A binder to this site on N-(5'-phosphoribosyl)anthranilate isomerase from Flavobacteriales faces a mixed chemical problem. The surface consists mostly of loops, in which nonpolar side chains lie among serines and charged residues, so a partner must cover the former while compensating for any water it strips from the latter.

Target sequence: MKLKICGMKYPENILEVSTLLPDYLGFIFWEKSSRYFDLEIPKIPESIKKVGVFVNATLEEILLKIKKYNLNLVQLHGNESPEFCKELKKSTIKIIKVFSVNDDFNFSALEPFEAVCDYFLFDTKGKLPGGNGITFNWQILEKYHSRKPFFLSGGIGLDDIKNIKKLNLPIYAIDVNSKFEIEAGLKNIELLKSFKNNLQTLNL

Starting minibinder, 82 residues: MTDREFLKKLFDKLGREYGKLHRGNKKRPRFRLEFMNGSSFEFNFNESDMKKLRKELKKAYPDNKDDIDELMEDFYADAKLG

Here is the predicted structure of the unmutated complex.
């Protein structure tokens, strides 16, 4: 099971997190985000793939960021259409399309994206964090029958590892962000180290 | 400071306070919102409080209803990115 650490903001913190050798690092290119990235990415191991995260950005803006930061993947976290994904795929970049998943999610909505995206990401925090009182049931993902690899996301923290271990789901990667922060965009390396160690025990 | 600028600063503060909810075993930060009409309530980032916040802000800033909706939507979108 692979590890993605999203919302990197500070170059020194990027270097610190890179020592953990995650499979993916995420950089948010939405200017309204508290985790907006507009600095230089320092030299990191080539084994760590760089993911640009966008919310309803134009194709031109995405292509400029791919070139500027030598991105390996693009994550589309907005309401991007299958046609938009098809046009972006012409640049040969790998595409992660995000879907917010709740108890009522219609998995047929994925069908138009199957041929135009390389990965799905299921954001399981479908409503306002802290406000709805509803715990998401990851077992709804058993309705997912595609072979397309997916990232599990949505406020995943250290306390979720036991519940993830109990799932019989073909999870390609775990995506983490805010639960491992000292503040928005500043990762707590000790918590991430603990998570990665426990996640690897899951695979053994 | 314009009403729009004040509202932006308010939502920036709400974003920082919301982020504190993810700091392990620490107590949720408490703060009281006080409006120019004299109303106030304690704010905890639950759905009921968020609905009340939107309603009270629109009452206090009737010329900024669209700004308030946009700032609320941006707050939710950024929270989901975290």
């Amino acid at each position: 099971m692979k590890l993605k650490i999203c919302g990197m903001k500070y170059p020194e913190n990027i270097l610190e997190v890179s020592t953990l050798l995650p499979d993916y690092l995420g950089f948010i290119f939405w200017e309204k985000s508290s985790r907006y990235f507009d600095l230089e990415i320092p030299k990191i191991p080539e084994s760590i793939k760089k993911v640009g995260v966008f919310v309803n950005a134009t194709l031109e803006e995405i292509l400029l960021k791919i070139k500027k930061y030598n991105l390996n993947l693009v994550q589309l976290h907005g309401n991007e259409s299958p046609e938009f994904c098809k046009e972006l795929k012409k640049s040969t970049i790998k595409i992660i399309k995000v879907f917010s998943v709740n108890d009522d999610f219609n998995f047929s909505a994925l069908e138009p994206f199957e041929a135009v995206c390389d990965y799905f990401l299921f954001d399981t925090k479908g409503k306002l964090p802290g406000g709805n009182g509803i715990t998401f049931n990851w077992q709804i993902l058993e309705k997912y029958h595609s072979r397309k690899p997916f990232f599990l996301s949505g406020g995943i923290g250290l306390d979720d590892i036991k519940n993830i271990k109990k799932l019989n789901l073909p999870i390609y990667a775990i995506d983490v962000n805010s639960k491992f922060e000292i503040e928005a965009g500043l990762k707590n390396i000790e918590l991430l180290k603990s998570f990665k160690n426990n996640l690897q025990t899951l695979n053994l | 400071m314009t009403d729009r600028e004040f509202l932006k600063k308010l939502f920036d503060k709400l974003g920082r306070e919301y982020g504190k909810l993810h700091r392990g075993n620490k107590k949720r930060p408490r703060f009281r919102l006080e409006f120019m009409n004299g109303s106030s309530f304690e704010f905890n980032f639950n759905e009921s409080d968020m609905k009340k916040l939107r309603k009270e802000l629109k009452k206090a800033y009737p010329d900024n209803k669209d700004d308030i909706d946009e700032l609320m939507e941006d707050f939710y979108a950024d929270a989901k990115l975290g």

All structures and effects on binding were computed, and none was tested experimentally.

In the starting model, the binder met the target mainly through its third helix and terminal G82, with further contacts from helices 1 and 2. Each candidate introduced one binder mutation into the current lead, initially the starting design, and was compared with that lead.

## Candidate 1: L81→Q

L81→Q was predicted to weaken binding greatly. L81, at the end of helix 3, had nestled among target I28, W30, V55 and H77, with its backbone hydrogen-bonded to N177. The variant could not be placed reliably, probably because a polar amide is costly to bury in this largely nonpolar pocket.

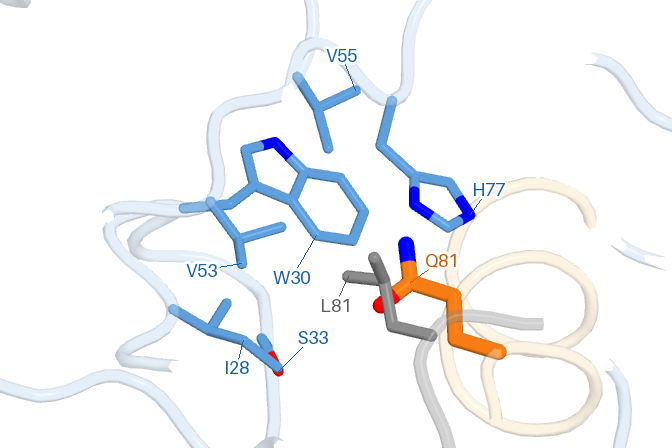
L81→Q laid onto the lead's pose, with the old side chain in gray, the new one in orange and target residues, including I28, W30, V55 and H77, in blue. Throughout, dashed lines are the polar contacts of just the one model drawn; the description keeps to bonds found in a majority of the models.

## Candidate 2: D78→S

Predicted binding was much weaker with D78→S. From helix 3, D78 had hydrogen-bonded to target S33 and S34, including the S34 backbone. No dependable binding mode emerged for serine, whose short, neutral side chain presumably could not replace the carboxylate in that network.

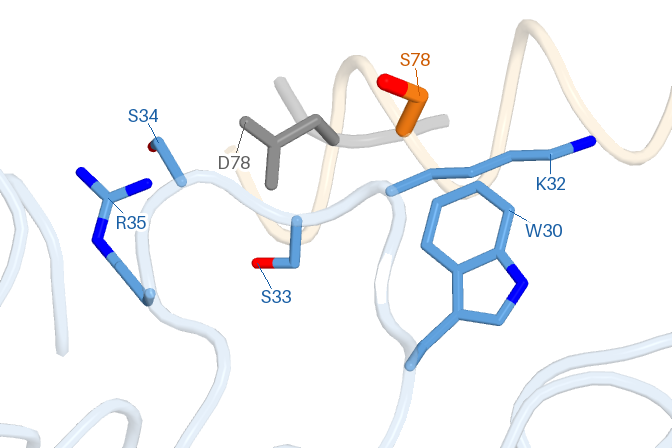
D78→S beside target W30, K32, S33, S34 and R35.

## Candidate 3: A79→G

A79→G was expected to reduce affinity sharply. Binder A79 had rested against target P129, and the modeled complex became uncertain without it. Glycine both removes a methyl group and tends to destabilize helices, so lost packing or a looser helix 3 could have been responsible.

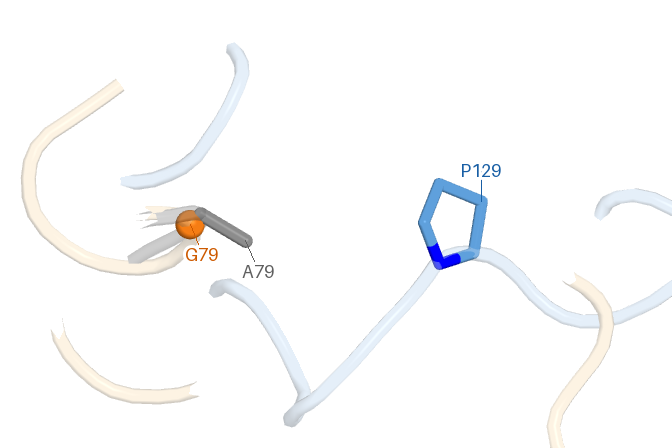
A79→G with target P129.

## Candidate 4: R23→Y

The helix 1 mutation R23→Y was expected to hurt binding. R23 had formed a hydrogen bond to the backbone of target I182. A rigid phenol may have been unable to mimic arginine's long, flexible donor, although the variant's placement was too doubtful to confirm this.

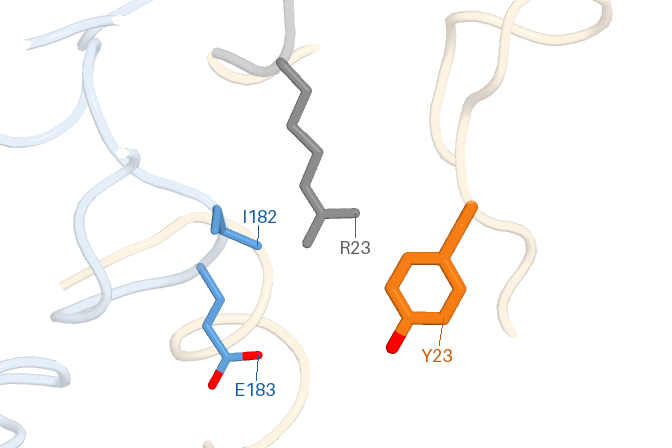
R23→Y overlaid on the lead's pose, near target I182 and E183.

## Candidate 5: L81→Y

With L81→Y, predicted binding was far weaker. Leucine's fit against target I28, W30, V55 and H77 gave way to an ill-defined complex. Together with the glutamine result, this suggested a pocket selective for size and shape as well as nonpolar character.

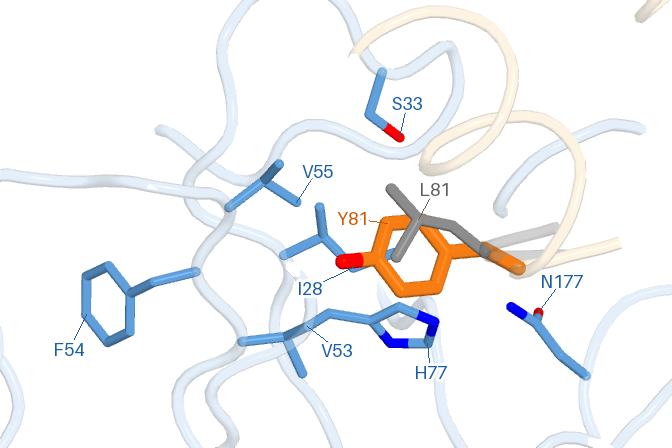
L81→Y among target residues including I28, V53, V55, H77 and N177.

## Candidate 6: D78→T

D78→T was predicted to weaken binding severely. The hydrogen bonds to target S33 and S34 had no trustworthy counterpart in the variant's model. Like serine, threonine offers a hydroxyl in place of a charged acceptor, which appeared insufficient for this loop.

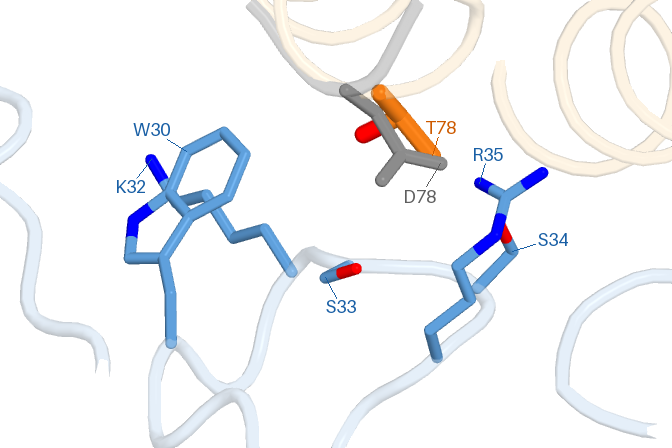
D78→T superimposed on the lead's pose, with target W30 and K32 through R35.

## Candidate 7: D74→Y

D74→Y was expected to reduce affinity. On helix 3, D74 had lain against target W30 and K32 and formed a salt bridge with the lysine. The variant's orientation was unresolved, leaving both lost charge and added bulk as possible causes.

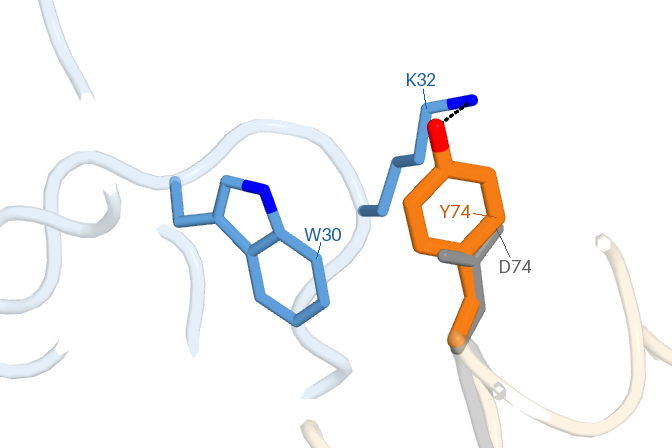
D74→Y next to target W30 and K32.

## Candidate 8: F43→G

F43→G was predicted to strengthen binding, and this candidate became the current lead. Position 43, in the binder's second strand, made no persistent target contact as either residue, so the contacts did not explain the gain. Removing the ring may have altered how the binder's own fold settled.

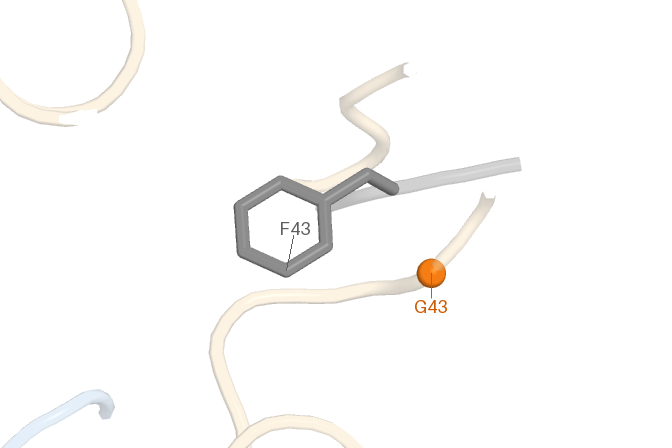
F43→G, with no target residue near enough to be drawn.

## Candidate 9: D74→V

D74→V left predicted binding essentially unchanged and was not kept. Valine still leaned on target K32 but could not form the salt bridge, and binder Y18 lost contact with target L128. The charge thus seemed dispensable in this lead, making bulk the likelier problem with the earlier tyrosine.

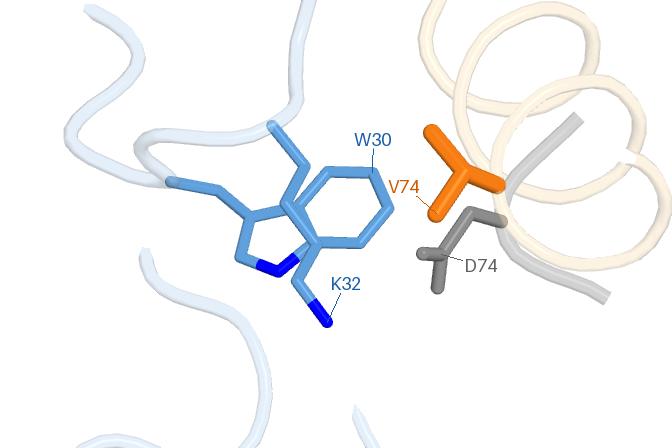
D74→V alongside target W30 and K32.

## Candidate 10: D78→T

Repeated in the lead carrying G43, D78→T was again expected to hurt binding greatly. Here D78 had both packed against and hydrogen-bonded to target S33 and S34, whereas threonine yielded no credible arrangement. The strand mutation had apparently not relaxed the preference for aspartate.

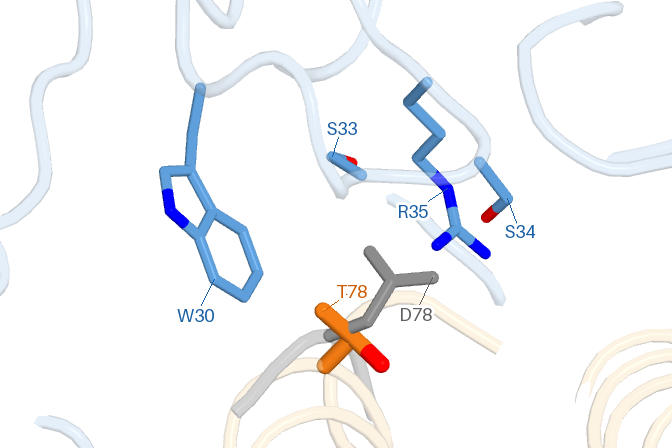
D78→T laid onto the lead's pose, beside target W30, S33, S34 and R35.

## Candidate 11: D78→Q

Much weaker binding was predicted for D78→Q. Glutamine can form hydrogen bonds, yet no reliable interface replaced the one that aspartate had made with target S33 and S34. Its extra methylene and neutral amide probably mismatched the loop's closely spaced donors.

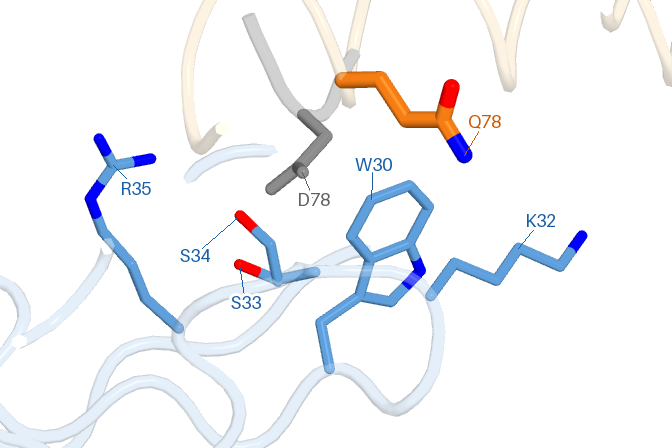
D78→Q with target W30 and the K32 to R35 segment.

## Candidate 12: N46→T

N46→T was expected neither to help nor to hurt binding, and the lead was retained. Both residues only grazed target P129 from a binder loop, consistent with a peripheral position. Binder Y76 gained contact with that proline, without evident benefit.

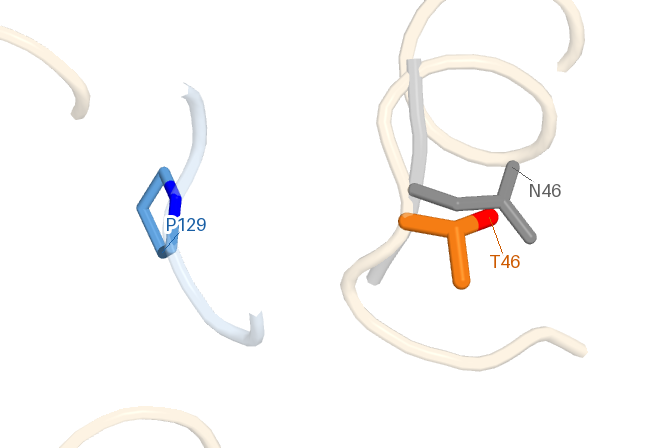
N46→T near target P129.

## Candidate 13: A77→Y

Predicted affinity stayed about level with A77→Y, which was not carried forward. Alanine on helix 3 had touched target W30, and tyrosine also reached V55. Binder E47 gained contact with target L128, as did binder F75 and Y76 with target P129, while binder Y18 lost its contact with L128. The added packing may have been offset by the cost of accommodating the ring.

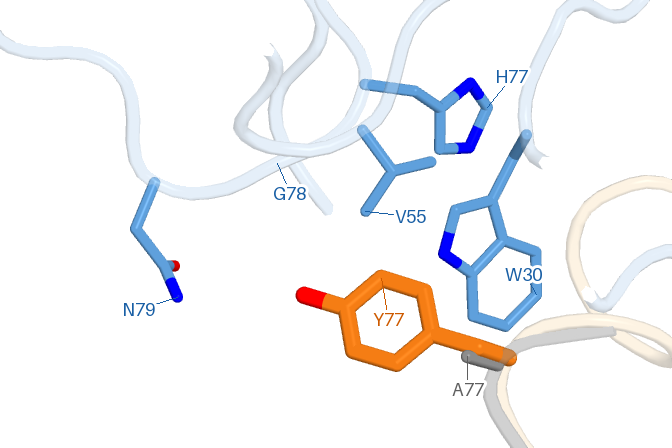
A77→Y with target W30, V55, H77, G78 and N79.

## Candidate 14: G82→Y

At the binder's C terminus, G82→Y was predicted to weaken binding drastically. Tyrosine preserved the backbone hydrogen bonding to target S178 and added packing against R35 and S178. Hydrogen bonds appeared between binder Y18 and the target P129 backbone and between the binder K80 backbone and target H77, while that between the binder A79 backbone and target K125 disappeared. These changes did not readily explain so large a penalty; the terminus may have needed glycine's small size or conformational freedom.

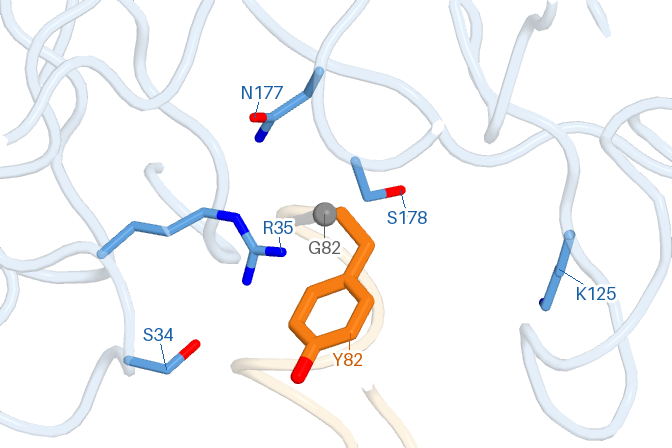
G82→Y amid target S34, R35, K125, N177 and S178.

## Candidate 15: D78→Y

D78→Y was expected to reduce affinity greatly. Aspartate had fitted closely against target S33 and S34, but the tyrosine variant found no well-supported position. Since small, branched, longer and aromatic replacements all fared poorly, the compact carboxylate itself was probably what mattered.

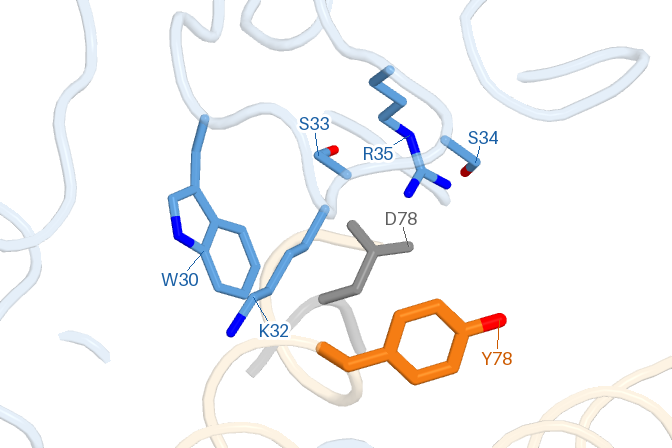
D78→Y beside target W30, K32, S33, S34 and R35.

## Candidate 16: A77→I

A77→I was expected to enhance affinity and joined G43 in the current lead. Isoleucine kept alanine's contact with target W30 and extended it to V55. Tyrosine had reached the same residues without a gain, so the advantage plausibly lay in how a smaller, wholly aliphatic group fitted this nonpolar patch.

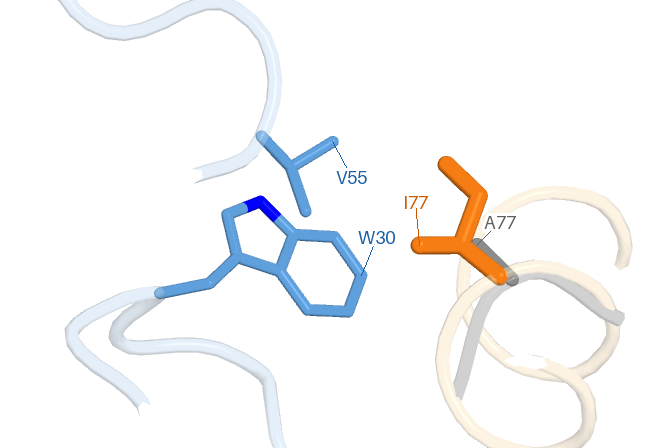
A77→I with target W30 and V55.

## Candidate 17: H22→E

Predicted binding was stronger with H22→E, which was added to the current lead. On helix 1, histidine had rested against target S178 and K179; glutamate instead formed a salt bridge with K125 and a hydrogen bond to S178. An anionic acceptor likely complemented this lysine-rich region better than a mostly neutral ring.

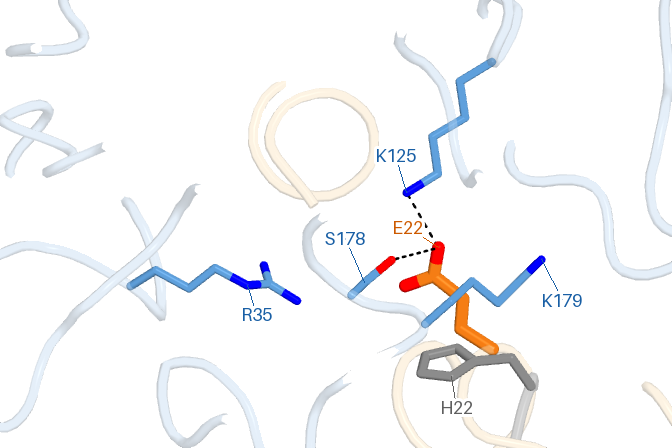
H22→E among target R35, K125, S178 and K179.

## Candidate 18: I77→Y

I77→Y was predicted to weaken binding, so isoleucine stayed. Tyrosine maintained contact with target W30 and V55 and added a hydrogen bond to the backbone of target H77. Binder D78 gained packing on target S34 and a salt bridge with R35, whereas binder D74 lost contact with target W30. In agreement with the earlier mutations at position 77, side-chain fit seemed to matter more than additional contacts.

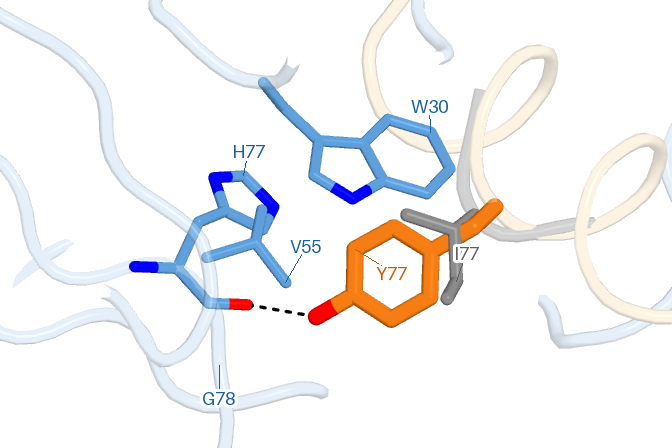
I77→Y next to target W30, V55, H77 and G78.

## Final design and site preferences

The best design overall carried H22→E + F43→G + A77→I. Its interface was modeled with confidence, and its predicted binding was far stronger than that of the starting design.

Final sequence: MTDREFLKKLFDKLGREYGKLERGNKKRPRFRLEFMNGSSFEGNFNESDMKKLRKELKKAYPDNKDDIDELMEDFYIDAKLG

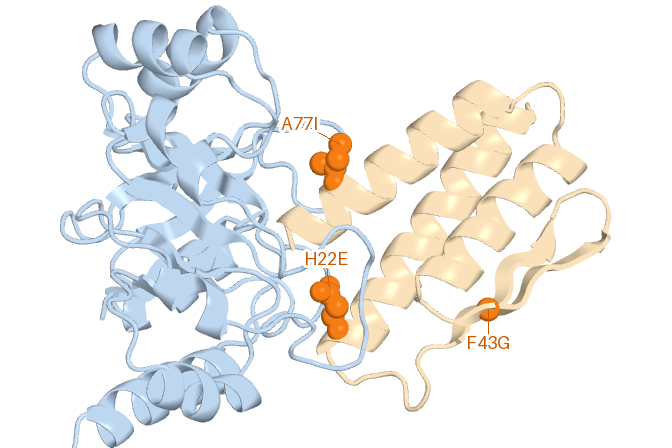
The final complex, with the target in pale blue, the binder in pale orange and the side chains changed by H22→E + F43→G + A77→I as orange spheres.

The predictions favored an interface anchored by the end of binder helix 3: leucine at 81 in the pocket of target I28, W30, V55 and H77, and aspartate at 78 against target S33 and S34. They also favored a medium-sized aliphatic residue at binder position 77 over target W30 and V55, and glutamate at 22 facing target K125 and S178. Within the binder, alanine was preferred to glycine at 79, while glycine at 82 and arginine at 23 were each preferred to tyrosine. Glycine at 43 was favored without a direct contact to explain it, and valine at 74 and threonine at 46 were tolerated.

The models argued against polar or bulky replacements for binder L81, loss of the carboxylate at 78, and tyrosine as a general means of adding contact, since it improved predicted binding at no position tried. The site appeared to reward closely fitting aliphatic groups on its nonpolar patch and well-placed carboxylates beside its serine- and lysine-bearing loops.